Client: My target is an EfeO-type cupredoxin-like domain-containing protein from Methanoculleus: MTPEAARAAERATVAIAAENFGFSTEAITVPAGAEVTIEFDNRDDGVPHNVAVYTDSSAAEAIFVGEIVTGPTRTTYIFTAPETPGNYFFRCDVHPSMHGAFIVA

The starting binder is a nanobody: EVQLQESGGGLVQAGGSLRLSCAASGSIANAYFMGWYRQAPGKQREVVAVILGDGGTWYVDSVKGRFTISRDNAKNTVYLQMNSLKPEDTAVYYCNVFFRPPPARSEWGKGTLVTVSS

The two are predicted to dock like this:
Amino acid sequence: MTPEAARAAERATVAIAAENFGFSTEAITVPAGAEVTIEFDNRDDGVPHNVAVYTDSSAAEAIFVGEIVTGPTRTTYIFTAPETPGNYFFRCDVHPSMHGAFIVA
Amino acid sequence: EVQLQESGGGLVQAGGSLRLSCAASGSIANAYFMGWYRQAPGKQREVVAVILGDGGTWYVDSVKGRFTISRDNAKNTVYLQMNSLKPEDTAVYYCNVFFRPPPARSEWGKGTLVTVSS
């Protein structure tokens, strides 16, 4: 088995909700290089939220920026996780106090 | 690179009005969203008002009915009309414009001080 073949097989599905200006989890863990599917459920009626992933809490360099949806709405985000294991950062771009760790293992 | 400059802050008595302006050095027509945030001394920066690319708006409850966000894409300017001001509205107000990829980036102004006296 080659390293490329092992990495190409990785997929991860994560469910996350926004409610009362909080995410349902403080951490998301995915394999390095995985194709990540986030099932996002914005439960806040009339409130715009997204999930965006950055290299760190400065939010200066984006890995993925999910489309902003106004609740109540369910949507799906798909992106490739970083190849380098480490602790990254996710947040709502509209409400930056809503955030957590995006852990690549 | 787009730079943002706020203006319109100042000292006002409670019940008064101010209009903040945020001039961008480049186009904001394709911004993902734009917003006004504020930071009172010793507190974290909090979102006040947001306007989305489709024109939808959102306000924090404490300002709803008193503040109105708007934009003028031809002038590359975002506004915050602040009516019925209260002492608790005293803060440095920051403009934020979030641009769509590539690359996704958030641009912030330097802030304008609003002081509301009783």
């Amino acid at each position: 088995m080659t390293p490329e073949a092992a990495r190409a097989a990785e997929r991860a599905t994560v469910a996350i909700a926004a409610e009362n200006f909080g995410f349902s989890t403080e951490a998301i863990t995915v394999p390095a290089g995985a194709e990540v599917t986030i099932e996002f459920d914005n439960r806040d009626d009339g409130v715009p939220h997204n999930v965006a992933v950055y290299t760190d809490s400065s939010a200066a360099e984006a890995i993925f920026v999910g489309e902003i949806v106004t609740g109540p709405t369910r949507t799906t985000y798909i992106f490739t996780a970083p190849e380098t294991p480490g602790n990254y950062f996710f947040r709502c771009d509209v409400h930056p106090s809503m955030h957590g760790a995006f852990i690549v293992a | 690179e787009v730079q943002l400059q706020e203006s319109g802050g100042g000292l006002v008595q409670a019940g008064g009005s101010l209009r903040l302006s945020c001039a961008a050095s480049g186009s904001i027509a394709n911004a993902y969203f734009m917003g006004w945030y504020r930071q009172a001394p010793g507190k974290q920066r909090e979102v006040v008002a947001v306007i989305l690319g489709d024109g939808g708006t959102w306000y924090v409850d404490s300002v709803k009915g008193r503040f109105t966000i708007s934009r003028d894409n031809a002038k590359n300017t975002v506004y915050l009309q602040m009516n019925s001001l209260k002492p608790e509205d005293t803060a440095v107000y920051y403009c934020n414009v979030f641009f769509r990829p590539p690359p996704a980036r958030s641009e912030w102004g330097k802030g304008t001080l609003v002081t509301v006296s009783s």

Where do they meet?

Consultant: On target strands and loops, around F21, V47, P48, V65 to I68, and D93 to P96. The binder contributes Y32 and F33 from CDR1, V50, L52 and W58 from CDR2, F98 from CDR3, and framework residues Y37 and V47. Numbering is sequential, not by an antibody scheme. All structures and outcomes here are computed, not measured.

Client: Does L52→F make the association less stable?

Consultant: No, it is predicted to become more stable. Both side chains rest against target P48 and I68, and the ring may fill that nonpolar space better. The gain comes despite binder Y32 losing target V65 and G66, and binder V50 loosening from target V94. This becomes the best design so far, and each candidate builds on whichever design holds that place.

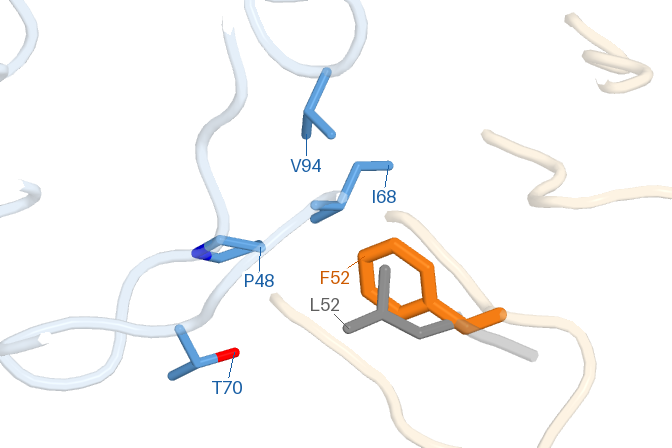
L52→F near target P48, I68 and V94, with the old side chain gray, the new one orange and target residues blue. The close-ups each come from a single predicted structure, whose polar contacts are dashed; only those that persist from model to model count as bonds in the text.

Client: Do Y32→M and V50→P together weaken binding?

Consultant: Yes, greatly, in the prediction. Binder M32 touches target V65 and I68 but lacks the tyrosine's hydrogen bond to the I68 backbone. Binder position 50 only grazes target V94 either way, though proline could distort its strand. Either substitution could be responsible.

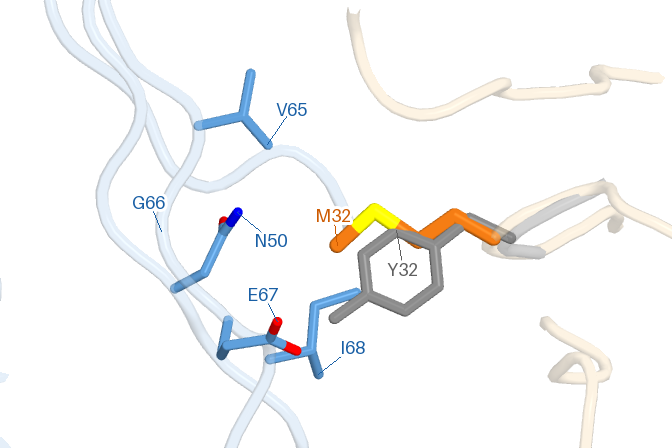
Y32→M beside target V65 and I68.

Client: Does F52→M improve binding?

Consultant: No, predicted binding is much worse. Methionine keeps target I68 but loses P48, suggesting that a flexible chain spans them less well than a flat ring.

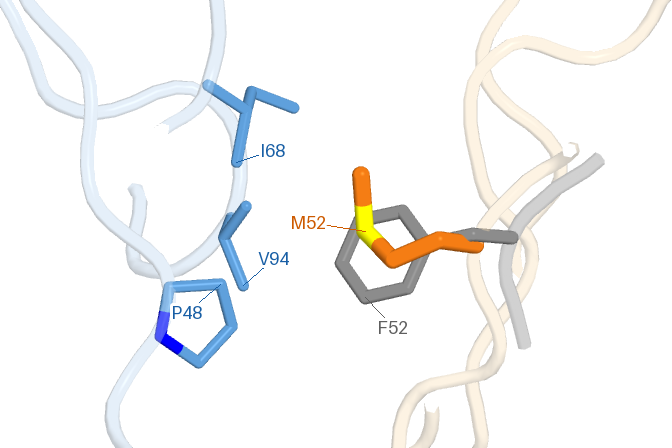
F52→M beside target P48 and I68.

Client: What's the likely effect of S106→D?

Consultant: Likely a gain in binding. In the binder's CDR3, serine hardly reaches target R91, whereas the negatively charged aspartate forms a salt bridge with it. This candidate is now the best design so far.

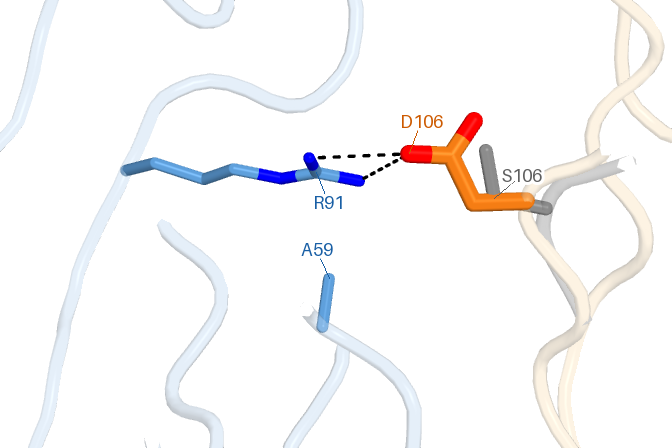
S106→D near target A59 and R91.

Client: Does F98→H make the binder stick better?

Consultant: No, it is expected to stick far worse. Binder F98 lies against target V65 and D93, and with histidine the binder cannot be placed reliably. A smaller, polar ring probably suits the valine poorly.

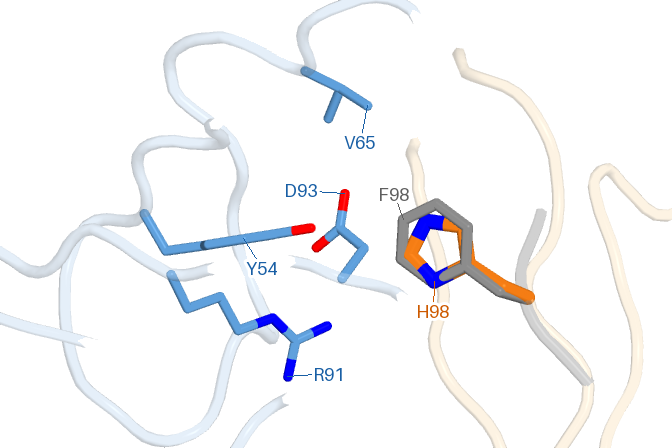
F98→H, overlaid on the earlier design's pose, near target V65 and D93.

Client: If we swap in F52→Q, does the binder hold on differently?

Consultant: Yes, it loses much of its modelled hold. Glutamine only brushes target P48, I68 and T70. Its polar amide seems a poor replacement for the ring's close hydrophobic contact.

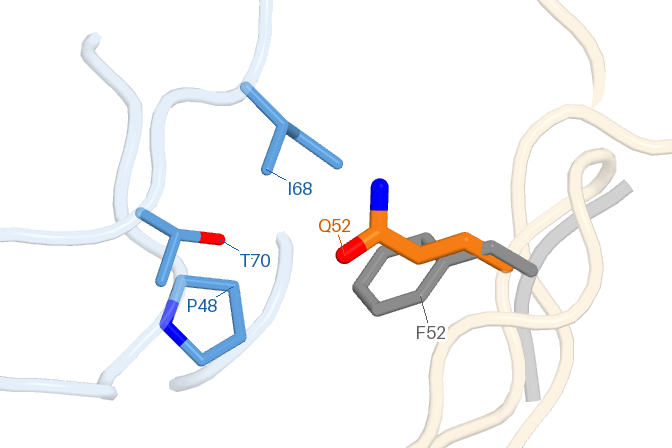
F52→Q among target P48, I68 and T70.

Client: Do F98→L and P101→N together make the association less stable?

Consultant: Yes, far less stable by prediction. Both original binder residues touch target V65, and F98 also meets D93. The candidate has no dependable docked position, so I can't tell which contacts go or divide the blame.

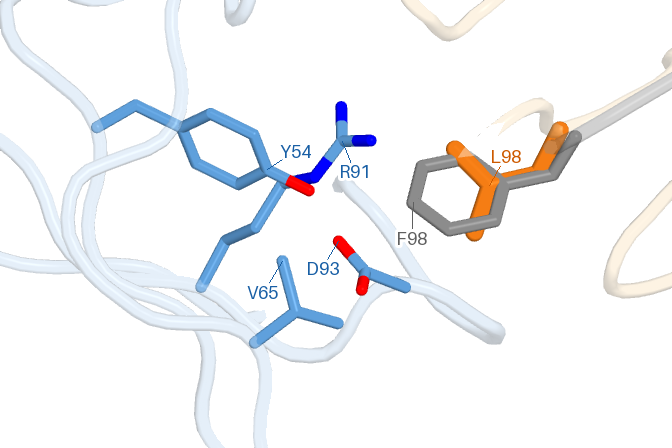
F98→L near target V65 and D93.

Client: Does P101→E weaken binding?

Consultant: No, predicted binding is about the same. Glutamate gives up proline's contact with target V65, but binder R100 now leans on that valine and hydrogen-bonds to its backbone, perhaps compensating. The best design so far keeps P101.

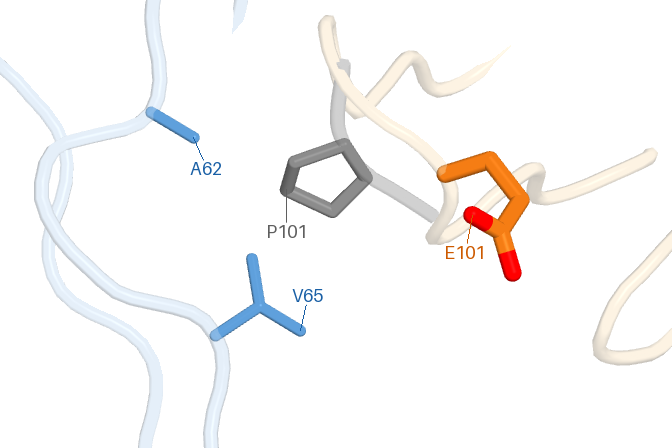
P101→E near target A62 and V65.

Client: Do F33→H and W58→F together improve binding?

Consultant: No, computed binding is much worse, and the binding arrangement becomes uncertain. Binder F33 normally covers target I68, D93 and V94. Binder W58 covers target F21, V47 and P48 and hydrogen-bonds to the G46 backbone. Added polarity at 33 or a smaller ring at 58 could each be costly.

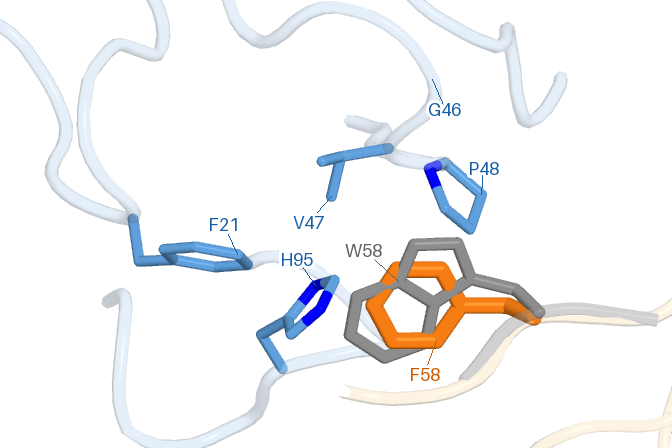
W58→F, overlaid on the earlier design's pose, near target F21, V47 and P48.

Client: What's the likely effect of F98→T?

Consultant: Likely a large loss in binding, with no trustworthy placement on the target. Short, branched threonine probably cannot cover target V65 and D93 as phenylalanine does. Together with histidine, it points to a need for a large nonpolar ring.

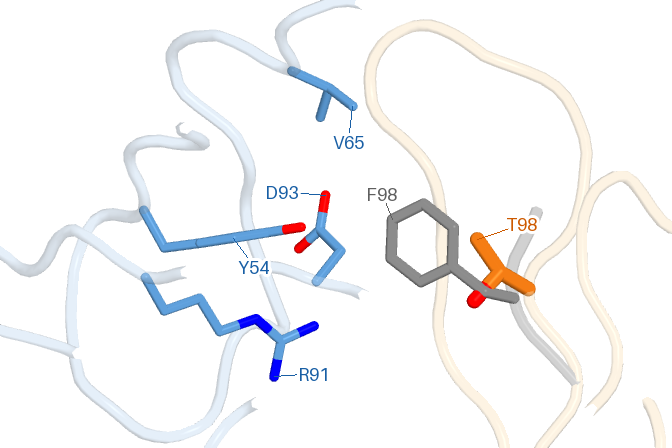
F98→T, overlaid on the earlier design's pose, near target V65 and D93.

Client: Does F52→Y make the binder stick better?

Consultant: No, predicted binding falls sharply, and the model cannot settle on a complex. Tyrosine adds only a hydroxyl, so aromaticity alone isn't enough. The space by target P48 and I68 may lack room or a partner for that group.

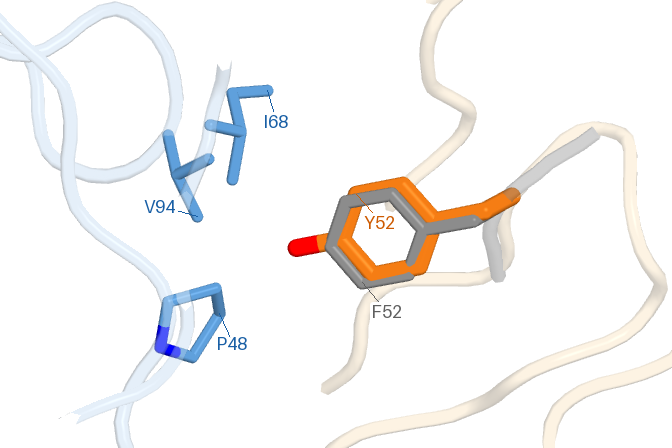
F52→Y, overlaid on the earlier design's pose, near target P48 and I68.

Client: With Y32→D, does the binder hold on differently?

Consultant: Yes, its expected hold is far weaker. Aspartate scarcely meets target I68 and loses the hydrogen bond to its backbone. Its charge may also be unwelcome near target E67. Binder R100 gains a hydrogen bond to the target V65 backbone, apparently too little to compensate.

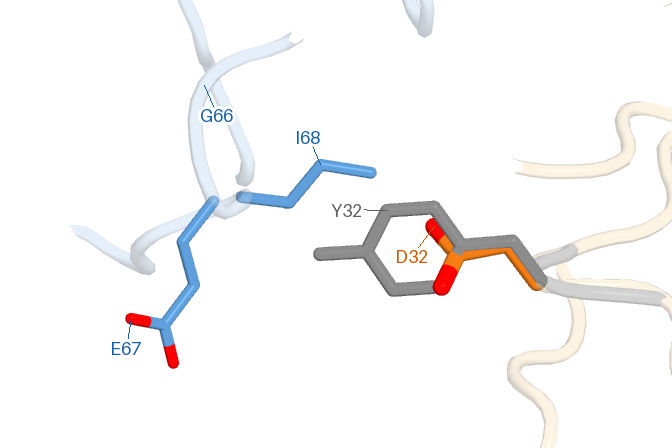
Y32→D beside target G66, E67 and I68.

Client: Does D106→E make the association less stable?

Consultant: No, modelled stability is about the same. Glutamate keeps the salt bridge to target R91, so charge seems to matter more than length. D106 stays.

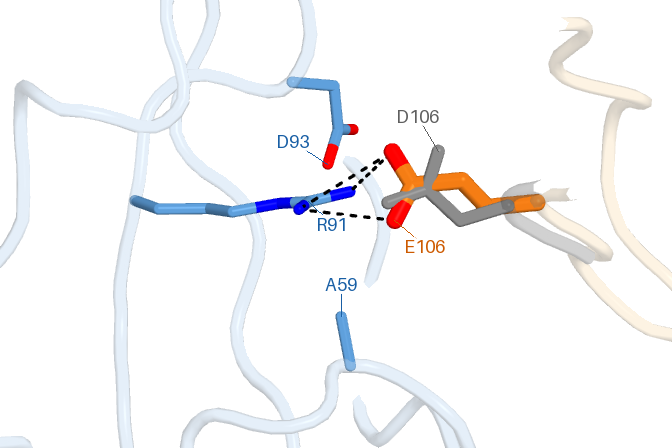
D106→E near target A59, R91 and D93.

Client: Does W58→I weaken binding?

Consultant: Yes, the predicted loss is large. Isoleucine keeps target P48 but loses F21, V47 and the G46 backbone hydrogen bond. Binder F52 picks up target V94, yet that doesn't appear to replace tryptophan's broad surface.

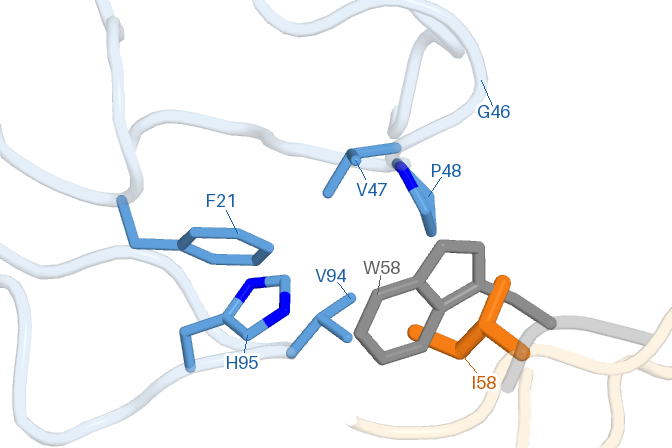
W58→I near target F21, G46, V47 and P48.

Client: Does F33→A improve binding?

Consultant: No, predicted binding is far worse, with no clear docking position. Cutting the side chain to a methyl presumably leaves a gap over target I68, D93 and V94.

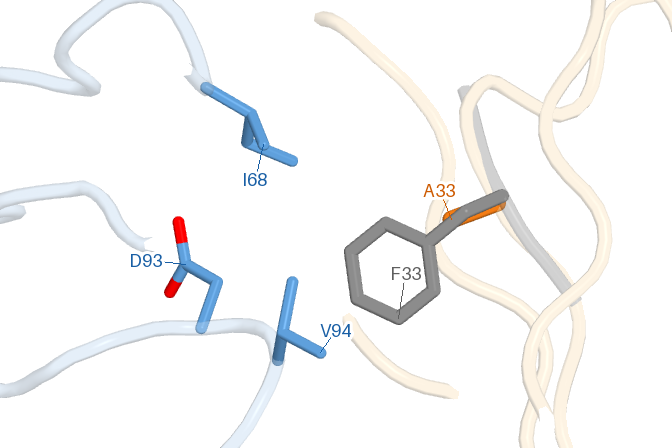
F33→A, overlaid on the earlier design's pose, near target I68, D93 and V94.

Client: What's the likely effect of F33→Y?

Consultant: Likely a major loss in binding, again with uncertain placement. The ring remains, so I suspect the hydroxyl crowds target I68, D93 and V94, or is buried without a partner. This position seems sensitive to both added and missing bulk.

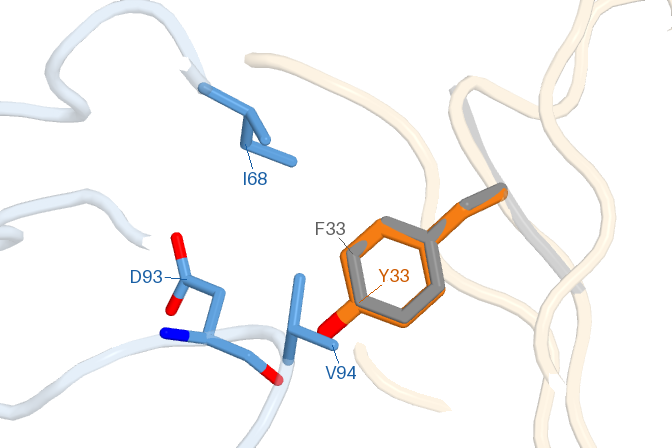
F33→Y, overlaid on the earlier design's pose, near target I68, D93 and V94.

Client: Do N30→S and P101→G together make the binder stick better?

Consultant: Yes, predicted binding improves, and both are kept. Binder position 30 has no lasting target contact either way. Glycine drops proline's contact with target V65, while binder R100 settles against that valine and hydrogen-bonds to its backbone. Flexibility may help, but R100 does the same with P101→E for no gain. The contacts therefore don't explain the improvement, and neither substitution can be credited alone.

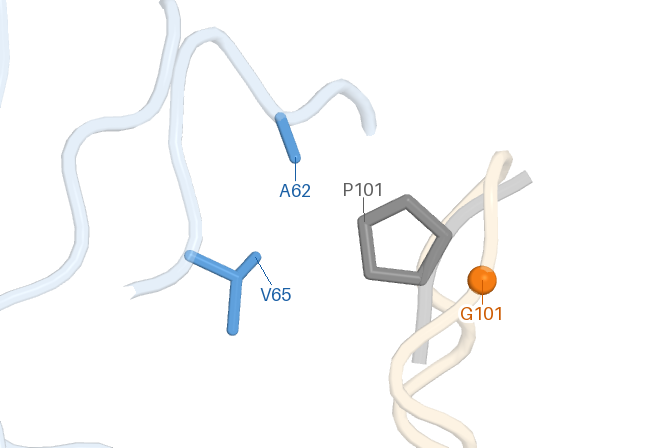
P101→G near target A62 and V65.

Client: Which design is best overall?

Consultant: The one carrying N30→S, L52→F, P101→G and S106→D. It is predicted to bind far better than the start, with a confidently modelled interface: EVQLQESGGGLVQAGGSLRLSCAASGSIASAYFMGWYRQAPGKQREVVAVIFGDGGTWYVDSVKGRFTISRDNAKNTVYLQMNSLKPEDTAVYYCNVFFRGPPARDEWGKGTLVTVSS

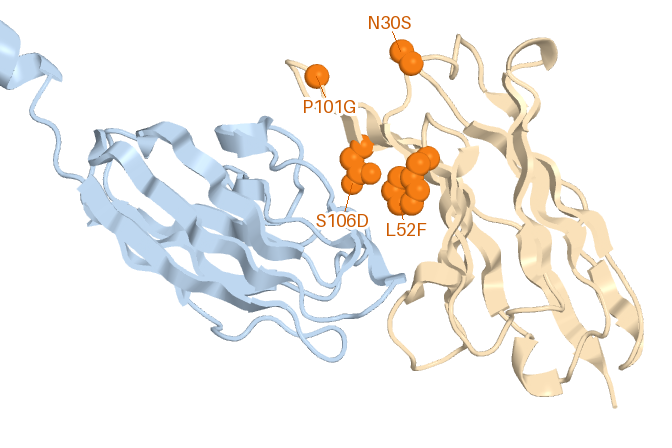
The final complex, with the target pale blue, the binder pale orange and side chains that differ from the start as orange spheres.

Client: So what does this target want from a binder?

Consultant: The predictions favor closely fitted aromatic side chains. They prefer phenylalanine at binder 33 over target I68, D93 and V94, at 52 against target P48 and I68, and at 98 against target V65 and D93. Tryptophan suits 58, spanning target F21, V47 and P48, and tyrosine suits 32, along target I68. Either acidic residue at 106 pairs with target R91.

Binder R100 adds contact with target V65 and E67, and binder Y37 and V47 meet target V94 to P96, though none of those three is varied. Binder 101 looks comparatively tolerant.

The predictions disfavor shrinking the aromatic residues, putting polar or charged groups in their place, or adding even a hydroxyl at 33 or 52.